Mutations in a minibinder against archaeal V-type ATP synthase subunit F

Target, subunit F of an archaeal V-type ATP synthase: MGELMMIASIGSQEFVRVFSAWGIKKTYIVQDNEEARKALWKCVEDNIRIAVVEEKFFDVIRRELKIIRNEVPEKAPIVVYLPGPSGEKLPYDPIDALVREAIGFDISRR

Starting binder, 94 residues: MSRREEAKELAEKAKKLSPEEVTPEMKAQLLVLGGLIYIIGKNDPELAGIAASLAARIARENPDKAEEIAEEVAEIYEKNGGDVEKVLKELEKQ

Predicted starting complex, target first:
């Protein structure tokens, strides 16, 4: 049966290698935002339930995930954001942004 | 295999990852994330993803306490009956 619930990783080669070492077999190696966006849709097509995404793709994935939730909510993966192994950082804190949106209940600002 | 058993296996695999494979910070995140797999499958997908991302953040900021953090996070989820908004509020206090 499923050794792992349908879990995938999306990110640079260095990022996805971490998840392969951990035992996550489904990986999507991406080099830029457009490839990351396409990989997220591929997750929908492949029935991925949980997608672990390299944090540097936060903006494009967050935007596209809203579209997926609106169009095919039953197939939208749960997305978890983790920083890449190189320590590359966004100019703002994506986790704070997510938490503020969720707790604030002010979805109309989006 | 049950989702709880899958989560335990992933957490045990994370403990065994070598320093050549992952940094201590990443290892801590994987340990916590592995422990959360069964909870993620039970909850609102958007909120579950946010809660898991926050829990991983907490773990990487305190990698020497990762196992303790993983147990606390699991307890918070269980205690709140899968109410992810309450879980988020509890996690933010960490």
């Amino acid at each position: 049966m499923g050794e792992l619930m349908m879990i995938a990783s999306i990110g640079s080669q260095e990022f996805v290698r971490v998840f392969s070492a951990w035992g996550i077999k489904k990986t999507y190696i991406v080099q830029d935002n457009e490839e990351a966006r396409k990989a997220l849709w591929k997750c929908v097509e492949d029935n991925i339930r949980i997608a672990v995404v390299e944090e540097k793709f936060f903006d494009v994935i967050r935007r596209e995930l809203k579209i997926i939730r609106n169009e095919v909510p039953e197939k939208a993966p749960i997305v978890v954001y983790l920083p890449g192994p190189s320590g590359e950082k966004l100019p703002y804190d994506p986790i704070d942004a997510l938490v503020r949106e969720a707790i604030g209940f002010d979805i109309s600002r989006r | 295999m049950s989702r709880r058993e899958e989560a335990k296996e992933l957490a045990e695999k994370a403990k065994k990852l070598s320093p050549e494979e992952v940094t201590p910070e990443m290892k801590a995140q994987l340990l916590v994330l592995g422990g959360l797999i069964y909870i993620i499958g039970k909850n609102d997908p958007e909120l579950a993803g946010i809660a898991a991302s926050l829990a991983a953040r907490i773990a990487r900021e305190n990698p020497d306490k990762a196992e303790e953090i993983a147990e606390e996070v699991a307890e918070i989820y269980e205690k709140n009956g899968g109410d992810v908004e309450k879980v988020l509020k509890e996690l933010e206090k960490q």

The site was largely hydrophobic. Binder helices 1 and 2 and the loop between them covered target V18, F19, A21 and W22. Helices 2 and 3 lay across target strand residues I78, V80 and L82, and helix 3 also met target I95, L98 and V99, with salt bridges to R69 and D93.

All structures and binding effects described here were computed, and none was measured. Each variant was made from, and compared with, the best design up to that point, called the template. Mutated residues always belong to the binder.

1. K13→R/E85→V changed a helix 1 lysine lying against target W22 and a helix 5 glutamate that grazed target I103. Predicted affinity rose, and this variant became the template. R13 stayed on W22 and V85 rested against target D106, while binder I37 gained target M5 and I50, and binder S53 gained target I95. Removing a negative charge near D106 may have helped, although the two mutations were not tested separately.

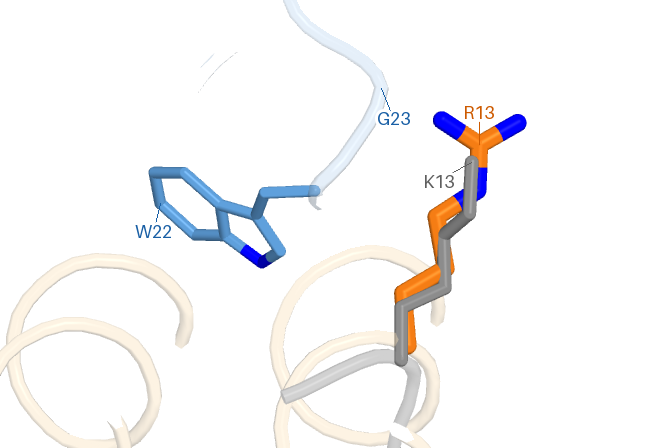
K13→R beside target W22 and G23, with the old side chain in gray, the new one in orange and target residues in blue. Throughout, dashed lines are the polar contacts of just the one model drawn; some don't hold up in repeat predictions, and the text doesn't count them.

2. R3→K/M26→F replaced a helix 1 arginine with no stable contact in the template and a helix 2 methionine that touched target V18. The variant was predicted to bind more weakly and was set aside. K3 met target M5, and F26 spread over target F15, V18, F19 and P85. The added packing did not explain the loss, which could have come from either mutation.

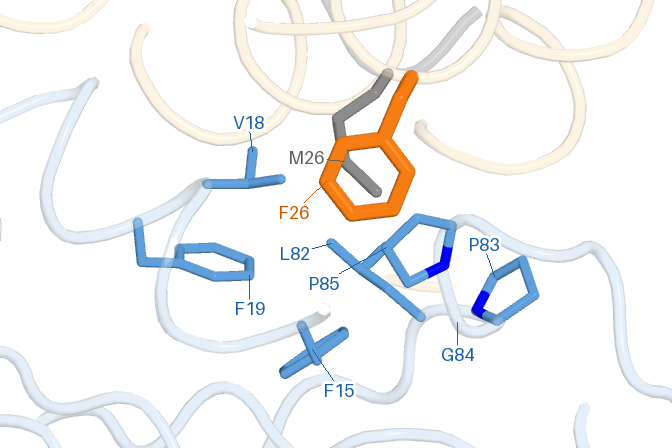
M26→F among target F15, V18, F19 and P85.

3. E46→D/R57→L altered two charged residues of helix 3. E46 had paired with target R69, and R57 with target D93 and D96 while lying along I95. Predicted affinity fell. The shorter D46 scarcely reached R69, and L57 had no lasting contact. The lost salt bridges were the likely cost, suggesting that reach mattered here as well as charge.

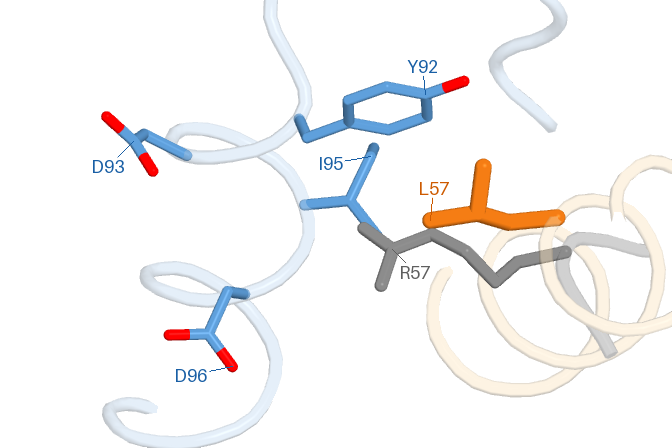
R57→L near target D93, I95 and D96.

4. In A52→K/R60→F, both on helix 3, the alanine had sat against target V80 and the arginine against target P83. Predicted affinity fell sharply, and the binder could not be placed reliably on the target. A long, charged lysine probably fitted poorly where a methyl group had met a hydrophobic strand, though F60 may have contributed.

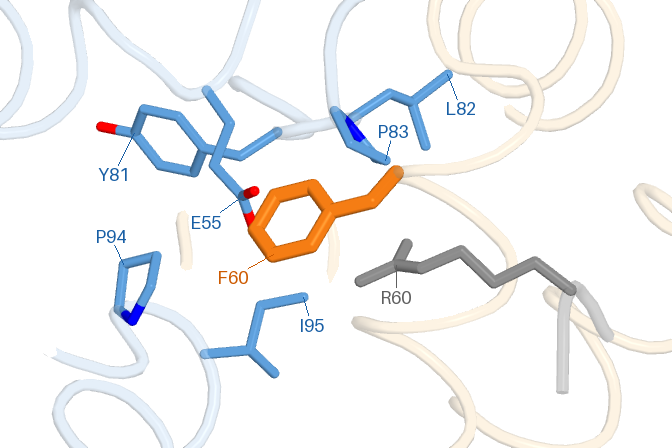
R60→F, laid onto the template's pose, with target E55, P83 and I95.

5. M26→L/L47→I exchanged hydrophobic residues facing target V18 from helix 2 and target A102 from helix 3. The variant was predicted to bind much more weakly. L26 still touched V18, but I47 lost its hold on A102, and a new contact between binder E92 and target V99 did not compensate. Isoleucine branches closer to the backbone and may have fitted worse, although these modest changes did not account for so large a drop.

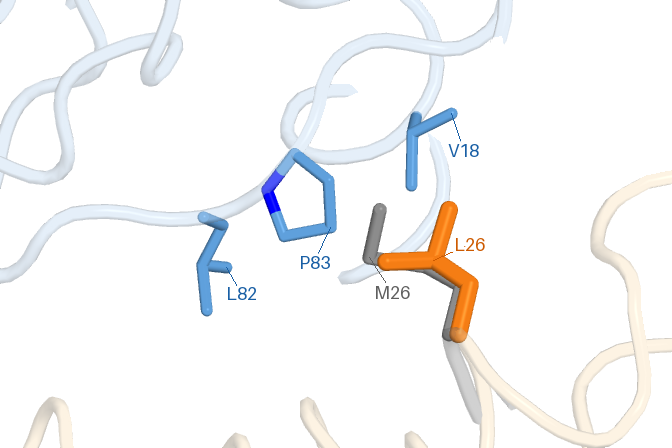
M26→L with target V18, L82 and P83.

6. A14→V/S53→E enlarged a helix 1 alanine at the edge of target W22 and a helix 3 serine that hydrogen-bonded to the backbone of target Y81 and touched I95. Predicted affinity fell steeply. No dependable bound structure emerged, so the new contacts were unknown. Glutamate plausibly brought too much bulk and charge to a space suited to a small hydroxyl, but V14 could not be excluded.

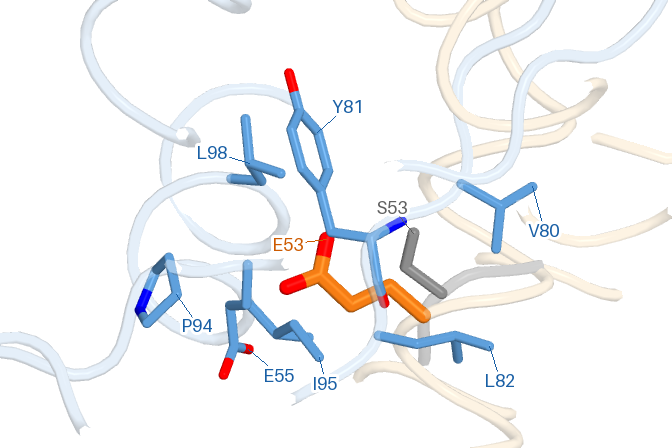
S53→E, superimposed on the template's pose, near target Y81, I95 and L98.

7. L33→D/R60→I replaced the helix 2 leucine covering target V80 and L82 and the arginine beside target P83. The variant was predicted to bind far more weakly, and its position on the target was uncertain. Burying a carboxylate against nonpolar side chains strips it of water without supplying a partner, which made D33 the likelier cause.

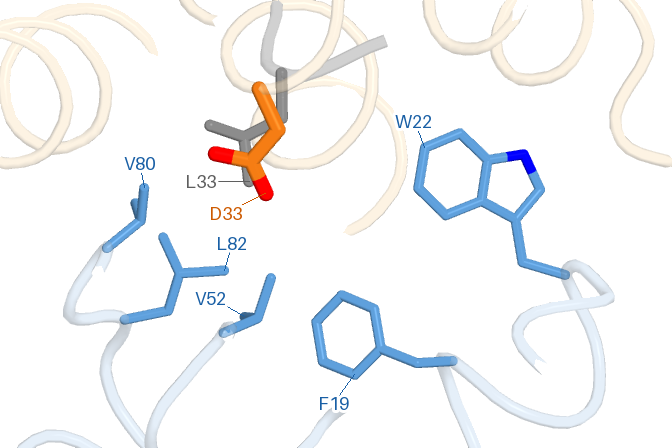
L33→D among target F19, W22, V52, V80 and L82.

8. R3→A/I40→T shortened the unengaged arginine and put a polar residue where helix 2 had touched target I50. Predicted affinity was essentially unchanged, and the template was kept. A3 made no stable contact, and T40 only brushed target I50 and I78. Elsewhere, binder Y38 gained target I7 and binder V85 gained target V99 and I103, while losses included the backbone hydrogen bond from binder G41 to target R49. These shifts may have offset one another.

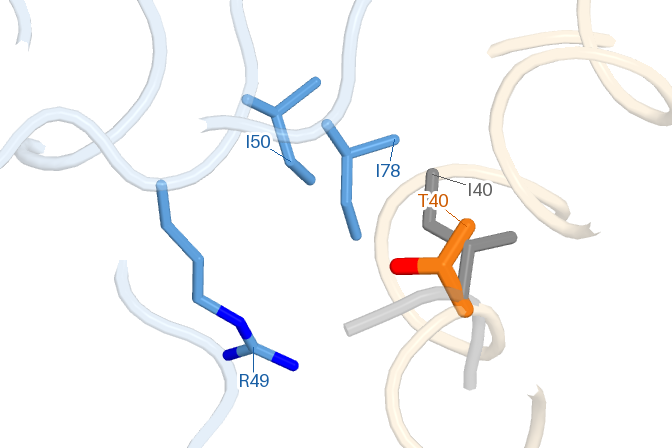
I40→T next to target R49, I50 and I78.

9. S53→D/R60→Y changed the serine bonded to the backbone of target Y81 and the arginine resting on target P83. Predicted affinity fell by a wide margin, with no trustworthy model of the complex. Aspartate is shorter than glutamate but is also charged and cannot donate a side-chain hydrogen bond. As in variant 6, an acid at position 53 seemed poorly tolerated, though it again came with a second mutation.

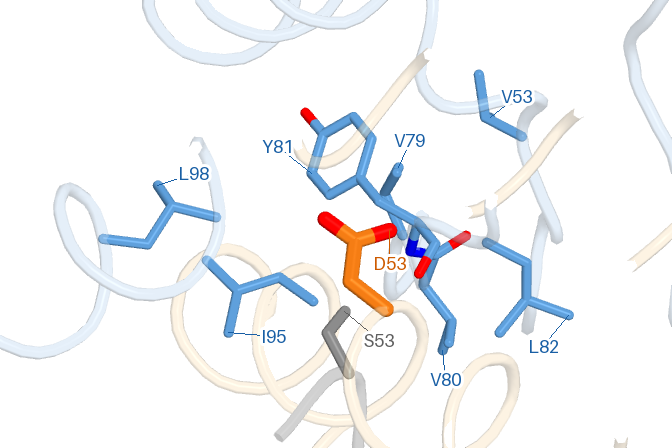
S53→D, overlaid on the template's pose, with target V80, Y81 and I95.

10. L30→V/S53→F shortened a helix 2 leucine that lay on target F19 and W22 and put a ring in place of the serine at target Y81. The variant was predicted to bind much more weakly, and its bound arrangement was unresolved. Valine may have left a gap over the aromatic pair. Since phenylalanine is uncharged, crowding or loss of the hydroxyl offered a better common explanation than charge for the S53 variants.

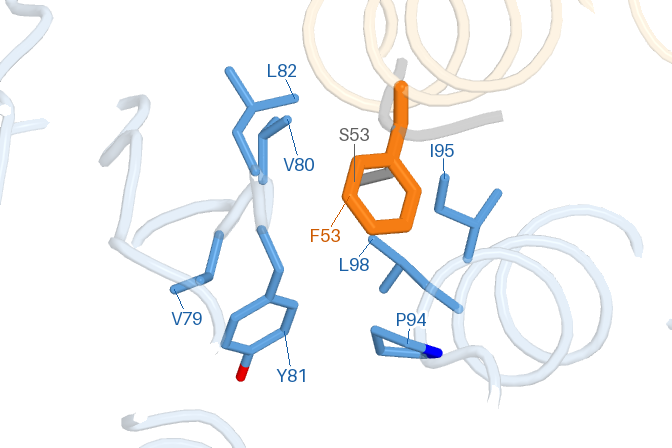
S53→F near target Y81, P94, I95 and L98.

11. G34→I/I37→F added bulk to helix 2, where the glycine had skimmed target W22 and the isoleucine had contacted target M5, I7 and I50. Predicted affinity fell. I34 packed against W22, and F37 kept I7 and I50 but lost M5. Binder R13 also left W22, and binder Q29 left target L82, suggesting that the larger side chains displaced existing contacts.

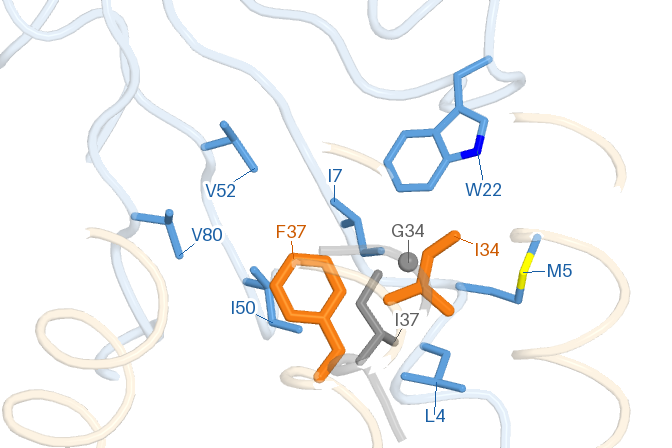
G34→I/I37→F with target M5, I7, W22 and I50.

12. L17→V/V22→F changed the loop between helices 1 and 2, where L17 had covered target A21 and W22, and V22 had met target V18. The fall in predicted affinity was large. Binder F22 reached both V18 and A21, but V17 lost W22 and only grazed A21. Binder R13 also came off W22. Poorer coverage of this tryptophan was a plausible cause, as was crowding by the new ring.

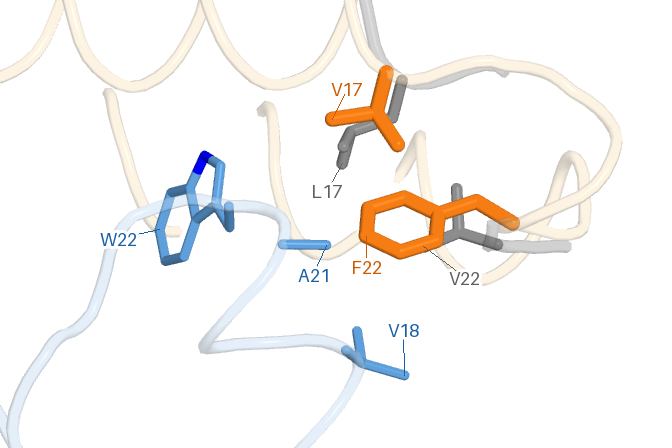
L17→V/V22→F beside target V18, A21 and W22.

13. L54→M/R60→F replaced helix 3 residues that had touched target I95 and P83, respectively. The variant was predicted to bind more weakly. Both new side chains kept those partners, and binder M26 and Q29 even gained target F15 and P83, so the contacts left the decline unexplained. Because F60 allowed a defined complex here, K52 looked the more likely source of the disruption in variant 4.

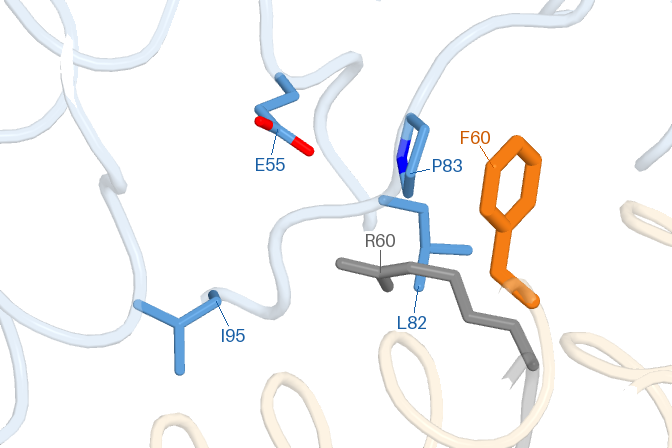
R60→F with target E55, L82, P83 and I95.

14. R3→I/R13→K made the unengaged position 3 hydrophobic and restored the original lysine where arginine had lain on target W22. Predicted affinity fell. I3 contacted target M5, while K13 made only glancing contact with target W22 and G23. Arginine's flat guanidinium group may suit the indole ring better. Alternatively, engaging M5 from position 3 may have been unhelpful, since it also accompanied the loss in variant 2.

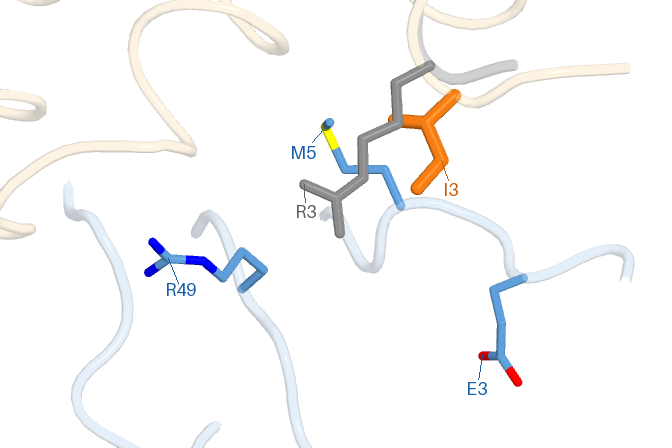
R3→I near target E3, M5 and R49.

15. L54→K/L88→Q put polar residues in place of a helix 3 leucine on target I95 and a helix 5 leucine just within reach of target A102. The variant was predicted to bind more weakly. K54 stayed on I95 and Q88 met target V99, but binder I50 lost V99 and binder V85 lost target D106. This hydrophobic face of the target helix probably offered little to a charged amine or an amide.

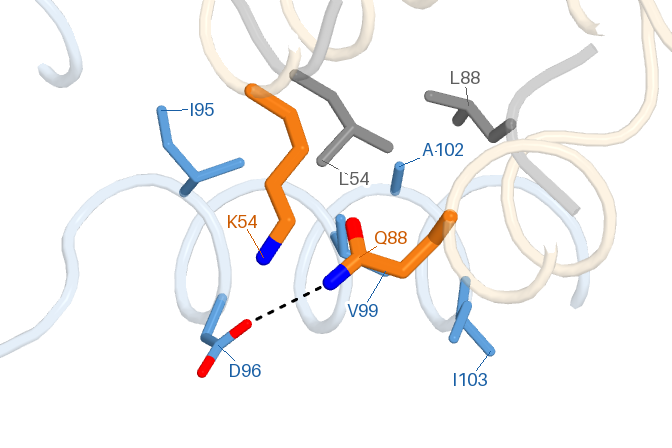
L54→K/L88→Q along target I95, V99, A102 and I103.

16. E6→F/L30→M changed a helix 1 glutamate loosely adjoining target E3, L4 and M5, and the leucine on target F19 and W22. Predicted affinity fell. F6 hardly touched L4, whereas M30 kept both aromatic partners and added target V18. Binder I37 lost target M5. The contacts gave no clear cause, though a ring with little to pack against or a more flexible residue at position 30 could have been costly.

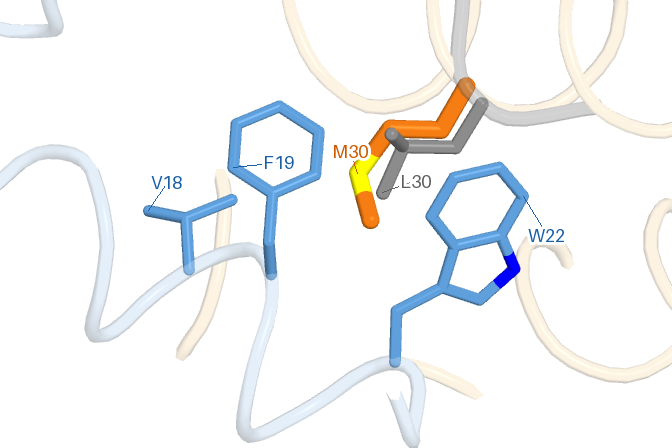
L30→M against target V18, F19 and W22.

17. E6→M/M26→F replaced the same peripheral glutamate and the methionine on target V18. The variant was predicted to bind more tightly and became the template. M6 had no stable contact, while F26 covered target F15, V18 and F19. Binder A14, Q29 and L33 gained target W22, P83 and V52, respectively, although binder R13, I37 and G41 lost contacts. The ring plausibly suited this aromatic patch, but F26 had also been present in variant 2. The outcome therefore depended on its partner mutation, and neither change could take sole credit.

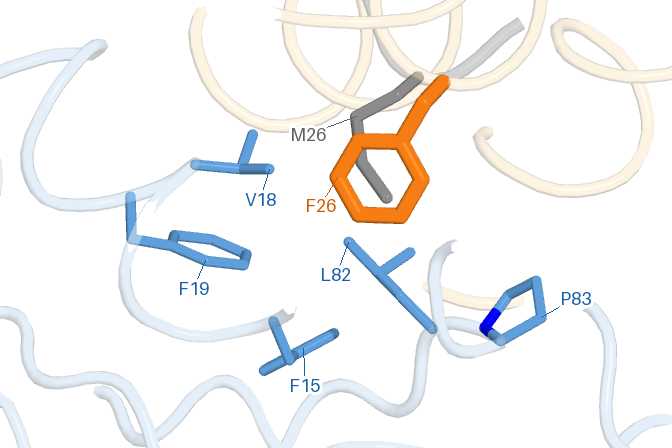
M26→F among target F15, V18, F19, L82 and P83.

The best design was variant 17, which carried E6→M/K13→R/M26→F/E85→V and was predicted to bind much more tightly than the starting binder. Its interface was modelled with confidence.

Final sequence: MSRREMAKELAERAKKLSPEEVTPEFKAQLLVLGGLIYIIGKNDPELAGIAASLAARIARENPDKAEEIAEEVAEIYEKNGGDVVKVLKELEKQ

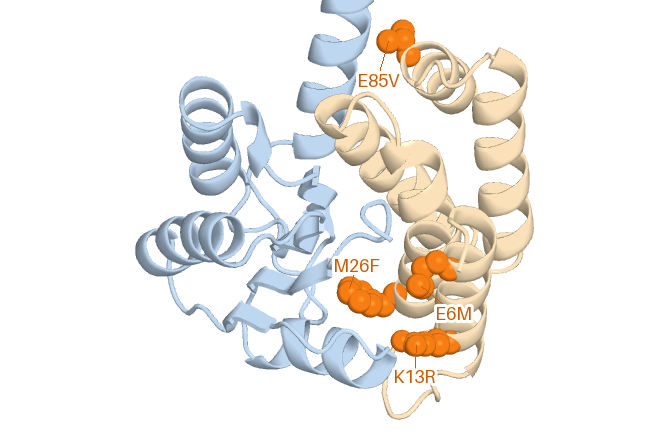
The final complex, with the target in pale blue, the binder in pale orange and side chains that differ from the start as orange spheres.

For this target, the predictions favored closely fitted hydrophobic side chains over three surfaces. Binder L10, A14, L17, V22, F26 and L30 enclosed the target helix bearing F15, V18, F19 and W22. Binder L33, I37, Y38, P45 and the small A52 covered the target strands. Binder L47, I50, L54 and L88 lined the target helix from I95 to I103, with an uncharged V85 beside target D106.

The favored polar residues were a small serine at binder position 53, bonded to the backbone of target Y81, and long charged side chains able to reach their partners. Binder E46, R57 and K89 paired with target R69, D93 and D106, respectively, and binder R60 remained on target P83.

The predictions argued against charge at binder positions 33, 52 and 54, larger or acidic residues at 53, shorter ones at 17, 30 and 46, removal of the arginines at 57 and 60, and extra bulk at 34 and 37. Even conservative exchanges at 26 and 47 sharply lowered predicted affinity. Because mutations came in pairs, these assignments remained inferences, and added contacts alone were a poor guide to tighter predicted binding.